The target was peptidyl-Lys metalloendopeptidase.

Target sequence: ATFVGCSATRQTQLNAAASQAQTYAANALSYLNSHTSSTTRYTTWFGTFVTSRYNTVLSHFSSISSNTFSSYTFDCTCSDSGTYAFVNPSNFGYVTLCGAFWNAPVAGTDSRGGTLIHESSHFTRNGGTDDHVYGQAGAQSLARSNPAQAIDNADSHEYFAENNPALA

Starting binder sequence: VVFASPEELEELARAHGLDVSRGQNSVVQRVQSQLAVLRSADTPEQREHAAISREEFRRLWRSPQGRFLARALREQGIDSPEAFFRALEERRGI

The predicted pose of the binder on its target:
Amino acid sequence: ATFVGCSATRQTQLNAAASQAQTYAANALSYLNSHTSSTTRYTTWFGTFVTSRYNTVLSHFSSISSNTFSSYTFDCTCSDSGTYAFVNPSNFGYVTLCGAFWNAPVAGTDSRGGTLIHESSHFTRNGGTDDHVYGQAGAQSLARSNPAQAIDNADSHEYFAENNPALA
Amino acid sequence: VVFASPEELEELARAHGLDVSRGQNSVVQRVQSQLAVLRSADTPEQREHAAISREEFRRLWRSPQGRFLARALREQGIDSPEAFFRALEERRGI
């Protein structure tokens, strides 16, 4: 990876997060390829199973899993303590980490690995998702009320990939 | 705090030392979303998903990122996630 303003400790943390994100992406894609009908995991984050929307989610994770997260550029110059990270969707592979990122676990919920999945989904080549809602509660509510937006929501992709707590 | 507006939660976060100036992918927005689901859990499906949201809230309560919320709630006499959930249930009766 390329690092901008990252301490040695943070470079180590980011390398681990990138490895976790690669695993999350691969496992999410594998799950979608092996579950081509409605499941609790899918409907919790993306809503009612409809073939066209499922294919959209599948295409997003196919693209994301093709990324090499260890080749991204990571920028550590943001200190906002209430923000995890951000990207410019047109600047593929460039991720800015902020203060909340460093207090997150490497895996789990709102994890460092999951944050990289969230941000990678914003990149235009990976689907160009938006931030309609944040958090597990909001993402679940969006999945129920507006599946079209749920498949376009970055946190929905993160929580599907993190799958914590695990759903079948 | 239990029924705080987005603006009130942002002010509370700043008062407790969180910088929320960007608003992107932020702790405050996650809290807002949790409150919305917990307040509106009226169907069996919604109640099932609310259990997931309660565990998310318990994690937030223990985390450095959620300290501002936990402190603010304690100042209002809500000293645990369970006390918070009870306060929400009482509000539903309104």
């Amino acid at each position: 990876a390329t690092f901008v303003g990252c301490s040695a400790t943070r470079q180590t943390q980011l390398n681990a997060a990138a490895s976790q994100a690669q695993t999350y992406a691969a496992n999410a894609l594998s799950y979608l390829n092996s579950h081509t009908s409605s499941t609790t995991r899918y409907t919790t984050w993306f809503g009612t199973f409809v073939t066209s929307r499922y294919n959209t989610v599948l295409s997003h994770f196919s693209s994301i899993s093709s990324n090499t997260f260890s080749s991204y550029t990571f920028d550590c110059t943001c200190s906002d303590s209430g923000t995890y990270a951000f990207v410019n969707p047109s600047n593929f592979g460039y991720v800015t980490l902020c203060g909340a990122f460093w207090n997150a676990p490497v895996a789990g919920t709102d994890s460092r690995g999951g944050t990289l999945i969230h941000e990678s989904s914003h990149f235009t080549r990976n689907g160009g998702t938006d931030d309609h809602v944040y958090g597990q509660a909001g993402a679940q509510s969006l999945a129920r009320s507006n599946p079209a937006q749920a498949i376009d929501n970055a946190d929905s992709h993160e929580y599907f990939a993190e799958n914590n707590p695990a759903l079948a | 705090v239990v029924f705080a507006s987005p603006e009130e939660l942002e002010e509370l976060a700043r008062a407790h030392g969180l910088d929320v100036s960007r608003g992107q992918n932020s702790v405050v927005q996650r809290v807002q979303s949790q409150l919305a689901v917990l307040r509106s859990a009226d169907t069996p499906e919604q109640r099932e998903h609310a259990a997931i949201s309660r565990e998310e809230f318990r994690r937030l309560w223990r985390s450095p990122q959620g300290r501002f919320l936990a402190r603010a709630l304690r100042e209002q006499g809500i000293d645990s996630p369970e006390a918070f959930f009870r306060a929400l249930e009482e509000r539903r009766g309104i």

All structures and outcomes here were computed predictions, and none was confirmed by experiment.

## Variant 1: position 52

Glutamine went in place of Ile52 in the binder's third helix. The starting design could not be placed reliably on the target, so isoleucine had no assignable contacts. Predicted binding was flat, and the placement stayed uncertain.

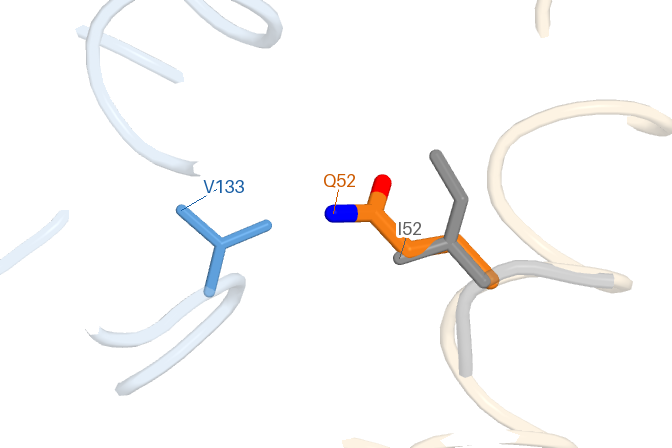
Glutamine (orange) in place of Ile52 (gray) near target Val133 (blue), with the parent overlaid on the new pose. Here and below, any dashes link polar atoms that lie close in one sampled model; some don't hold up in repeat predictions, and the text doesn't count them.

## Variant 2: position 56

Threonine went in place of Glu56, a third-helix residue whose partners were also unknown. With it, the modelled binder was neither tighter nor weaker, and it still lacked a dependable pose.

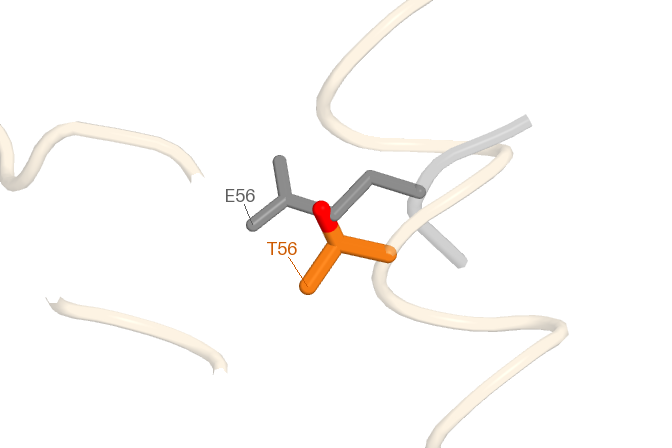
Threonine in place of Glu56, parent overlaid, with no target residue near enough to draw.

## Variant 3: positions 18, 19 and 29

The binder received serine in place of Leu18 and tyrosine in place of Asp19, both in a loop, plus isoleucine in place of Gln29 in the second helix. None had defined contacts. The mutations were expected to leave the complex as poor as before, and no clear interface emerged.

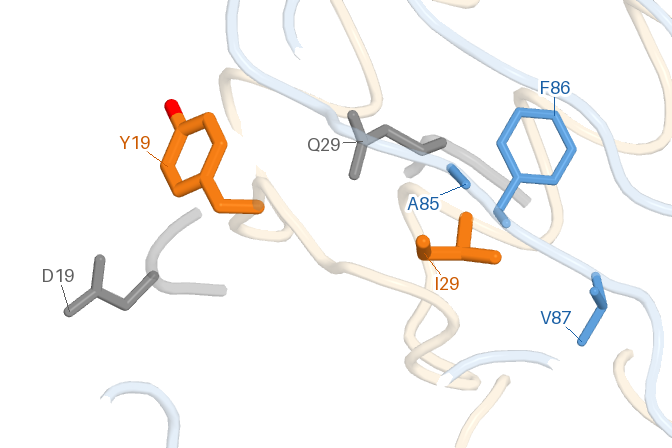
Tyrosine in place of Asp19 and isoleucine in place of Gln29, parent overlaid, with target Ala85, Phe86 and Val87.

## Variant 4: position 19

Leucine in place of Asp19 removed a charge from the binder's loop, whose contacts were still unknown. Relative to the parent sequence, predicted binding remained equally poor, with no trustworthy pose to interpret.

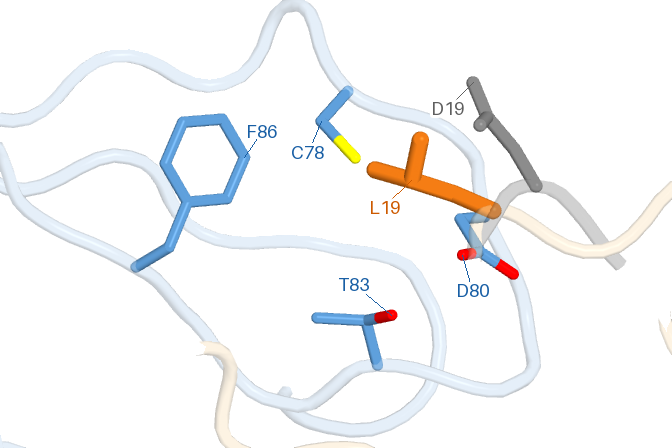
Leucine in place of Asp19, parent overlaid, with target Cys78, Asp80, Thr83 and Phe86.

## Variant 5: positions 30, 64 and 65

Tryptophan went in place of Arg30 in the binder's second helix, with asparagine in place of Pro64 and valine in place of Gln65 in the fourth. None had known partners. Computed binding was level with the parent's, and the pose remained unresolved.

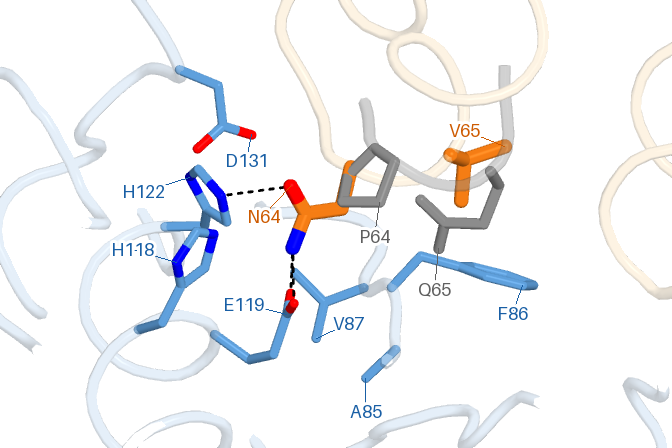
Asparagine in place of Pro64 and valine in place of Gln65, parent overlaid, with target residues including Phe86, His118 and Glu119.

## Variant 6: position 56

Leucine went in place of the binder's Glu56, which still had no assignable contacts. Once it was introduced, the binder was predicted to hold neither better nor worse, and its placement was again uncertain.

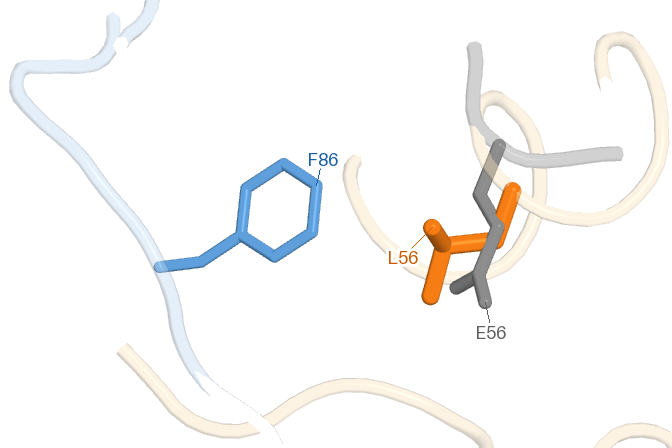
Leucine in place of Glu56, parent overlaid, with target Phe86.

## Variant 7: positions 25, 30 and 49

The binder took alanine in place of Asn25 in a loop, lysine in place of Arg30, and leucine in place of His49 in the third helix. The old residues had no defined partners. The trio was expected to strengthen the complex, and this variant became the parent sequence.

A credible interface now appeared. Ala25 formed a backbone-to-backbone hydrogen bond with target Tyr84 and rested against it and His118. Lys30 lay against target Tyr84, Asp110 and Tyr134, formed salt bridges with Asp110 and Asp155, and hydrogen-bonded to Tyr159. Leu49 met target Gln140, Ser141 and Arg144. Lysine plausibly suited its site because its carbon chain could pass between aromatic rings and deliver a positive charge to the acids, though this variant isolated no single mutation.

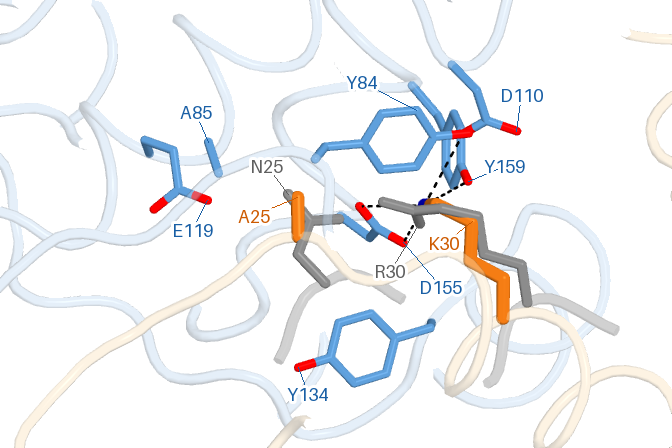
Lysine in place of Arg30 and alanine in place of Asn25, with target residues including Tyr84, Asp110 and Asp155.

## Variant 8: position 25

Asparagine returned in place of Ala25, which had touched target Tyr84 and His118. Relative to the parent sequence, predicted binding was about unchanged, and alanine stayed.

Asn25 kept those contacts and added a hydrogen bond to target Glu119, while binder Arg22 lost contact with target Phe86. The preceding gain therefore probably came from Lys30, Leu49 or both.

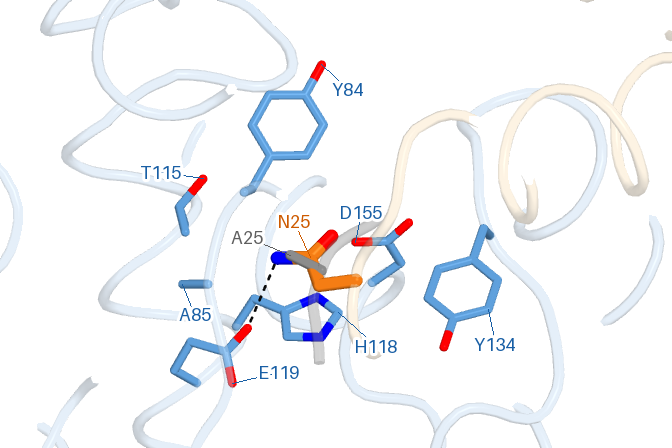
Asparagine in place of Ala25, with target residues including Tyr84, His118 and Glu119.

## Variant 9: position 53

Alanine went in place of Ser53, a third-helix residue that only grazed target Ala137. Predicted binding went up, and the mutation was carried forward.

Ala53 made the same marginal contact, so the contacts did not explain the gain. Alanine favors helices more than serine does and may have steadied this one.

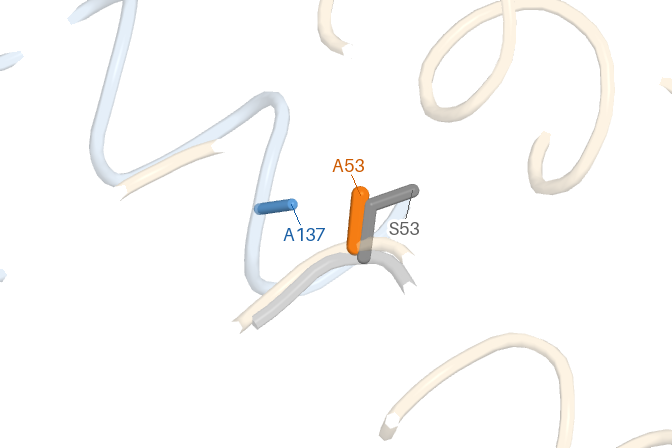
Alanine in place of Ser53, beside target Ala137.

## Variant 10: position 60

Tryptophan went in place of Leu60, which lightly brushed target Tyr84 from the third helix. Once it was introduced, the modelled binder became far weaker, and leucine was retained.

No reliable pose survived. Leucine's light contact did not guarantee spare room, and the bulky indole may have crowded the interface or the binder's own helices.

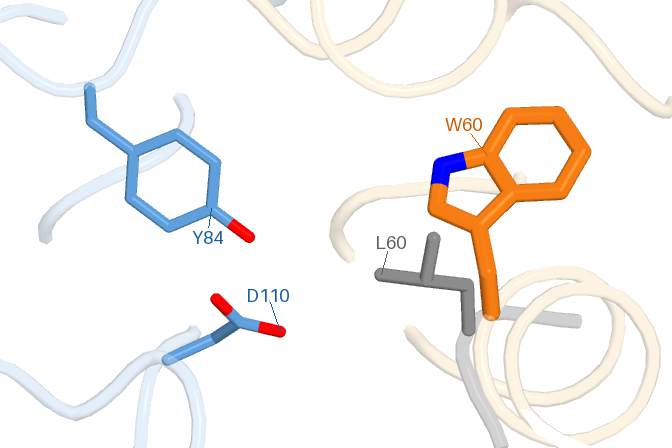
Tryptophan in place of Leu60, with target Tyr84 and Asp110.

## Variant 11: positions 24, 56 and 65

This variant put leucine in place of Gln24, tyrosine in place of Glu56 and methionine in place of Gln65. Loop residue Gln24 had touched target Phe86 and made a backbone hydrogen bond with Tyr134. Glu56 had lain against target Gly135 and Gln136 and hydrogen-bonded to the backbone of Gln136 and Ala137, despite the like charge of Asp110 nearby. Gln65 had contacted target Tyr84, Ala100, Asn103 and Ala104.

The set was expected to weaken the complex severely and was dropped. The pose became uncertain. Losing glutamate's hydrogen bonds at the start of a target helix was one plausible cause, but any of the three mutations could have contributed.

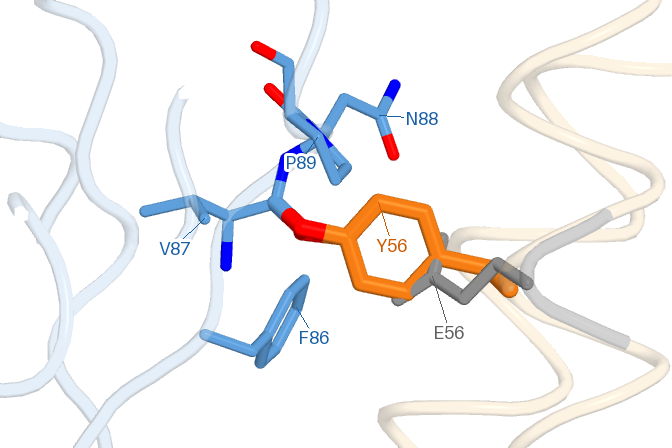
Tyrosine in place of Glu56, parent overlaid, with target Phe86, Val87, Asn88 and Pro89.

## Variant 12: position 68

Valine went in place of Phe68, which skimmed target Ser81 and Gly82 from the fourth helix. Relative to the parent sequence, predicted binding improved, and valine was kept.

Val68 just reached target Ser81. Binder Asp19 now lay against target Asp80 despite their like charges, and binder Gln29 lost a hydrogen bond to target Tyr134. These changes offered no clear explanation, though a smaller side chain may have let the binder settle against the target loop.

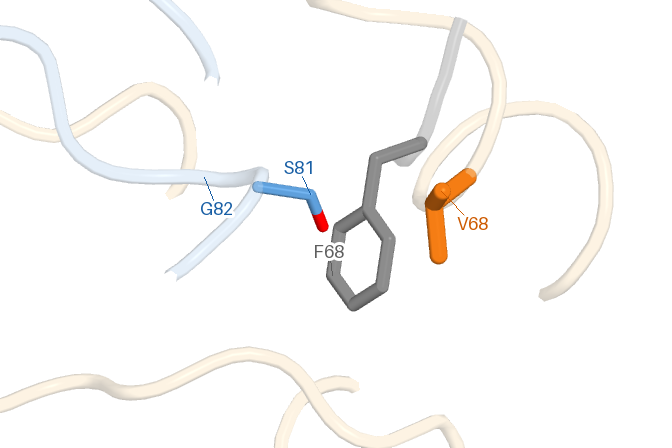
Valine in place of Phe68, with target Ser81 and Gly82.

## Variant 13: positions 24, 29 and 33

The binder received asparagine in place of Gln24, lysine in place of Gln29 and glycine in place of Ser33. Gln24 had touched target Thr83 and Phe86, with a backbone hydrogen bond to Tyr134. From the second helix, Gln29 and Ser33 had leaned on that tyrosine, and Ser33 had hydrogen-bonded to its backbone. Predicted binding rose, making this the parent sequence.

Asn24 and Lys29 preserved the packing, while Gly33 only grazed target Val133, Tyr134 and Gly138. Both hydrogen bonds disappeared, and binder Lys30 gained contact with target Gly135. Shorter residues at 24 and 33 may have allowed a better fit, but individual contributions were not separated.

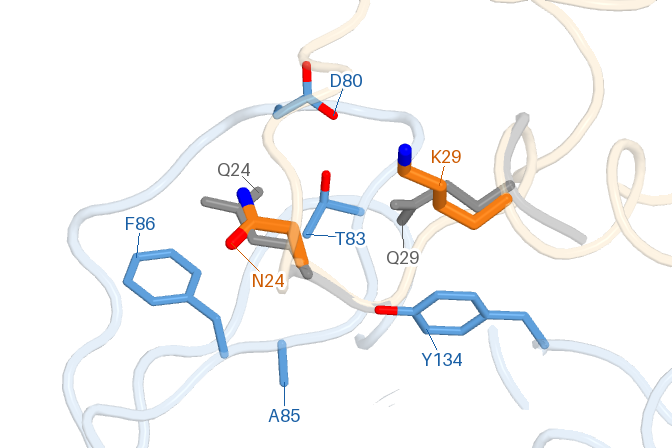
Asparagine in place of Gln24 and lysine in place of Gln29, with target residues including Thr83, Phe86 and Tyr134.

## Variant 14: position 25

Lysine went in place of Ala25, whose backbone now paired with that of target Tyr84 and Ala85. The modelled binder became neither appreciably tighter nor weaker, so alanine remained.

Lys25 kept the pairing, touched target Tyr84 and His118, and formed salt bridges with Asp110, Asp155 and Glu158. However, binder Lys30 lost its links to target Asp155 and Tyr159. The lysines probably competed for one acidic patch, leaving little net gain.

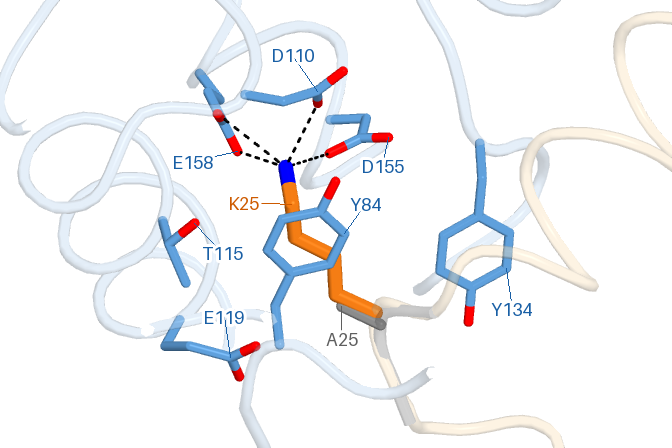
Lysine in place of Ala25, with target residues including Asp110, Asp155 and Glu158.

## Variant 15: positions 24, 25 and 52

Aspartate went in place of Asn24, lysine in place of Ala25 and valine in place of Ile52. On the target, Asn24 had touched Thr83 and Phe86, Ala25 had paired with Tyr84 and Ala85, and Ile52 had rested on Ala137. The combination was expected to weaken the complex and was not kept.

Asp24 retained target Phe86 but sat near the like-charged Asp131. Lys25 bridged to target Asp110 and Glu158 but lost the Ala85 pairing, and Val52 still touched target Ala137. Binder Asp19 lost its hold on target Asp80. Because Lys25 alone had been neutral, repulsion at Asp24 or thinner packing at Val52 seemed likelier causes.

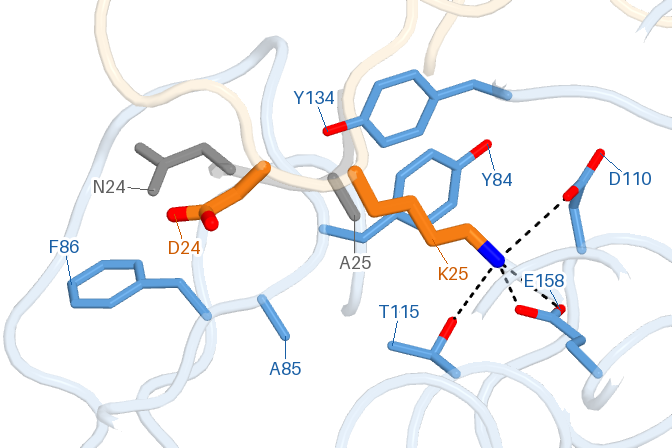
Lysine in place of Ala25 and aspartate in place of Asn24, with target residues including Phe86, Asp110 and Glu158.

## What the predictions favored

Variant 13 was the best overall, with a confidently modelled interface and far better predicted binding than the start. It carried Asn24, Ala25, Lys29, Lys30, Gly33, Leu49, Ala53 and Val68.

Final binder sequence: VVFASPEELEELARAHGLDVSRGNASVVKKVQGQLAVLRSADTPEQRELAAIAREEFRRLWRSPQGRVLARALREQGIDSPEAFFRALEERRGI

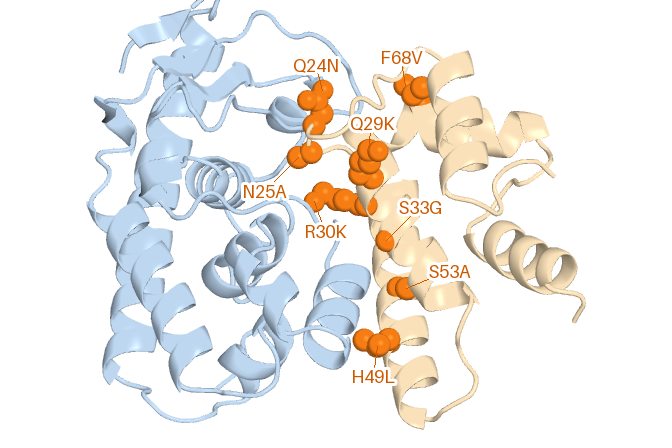
The final complex, with the target pale blue, the binder pale orange and side chains differing from the start as orange spheres.

The predictions favored a binder with lysine at 30, reaching past target Tyr84 and Tyr134 to Asp110 and Asp155. Binder positions 25 and 27 paired backbone to backbone with the target loop from Gly82 to Ala85, which probably explained why alanine, asparagine and lysine served similarly at 25. Aliphatic side chains at binder positions 37, 49 and 52 covered the target helix from Ala137 to Arg144.

Polar binder residues surrounded these contacts. Glu48 and Arg59 formed salt bridges with target Arg144 and Asp110, respectively, Glu56 hydrogen-bonded to the target backbone, and Gln65 to target Tyr84. At the margins, alanine at 53 and valine at 68 each helped on its own.

The predictions argued against tryptophan at 60 and showed no reward for adding lysine at 25. More tentatively, since the mutations came in groups, they disfavored an acid at 24 and the joint replacement of polar residues at 24, 56 and 65 with hydrophobic or aromatic ones.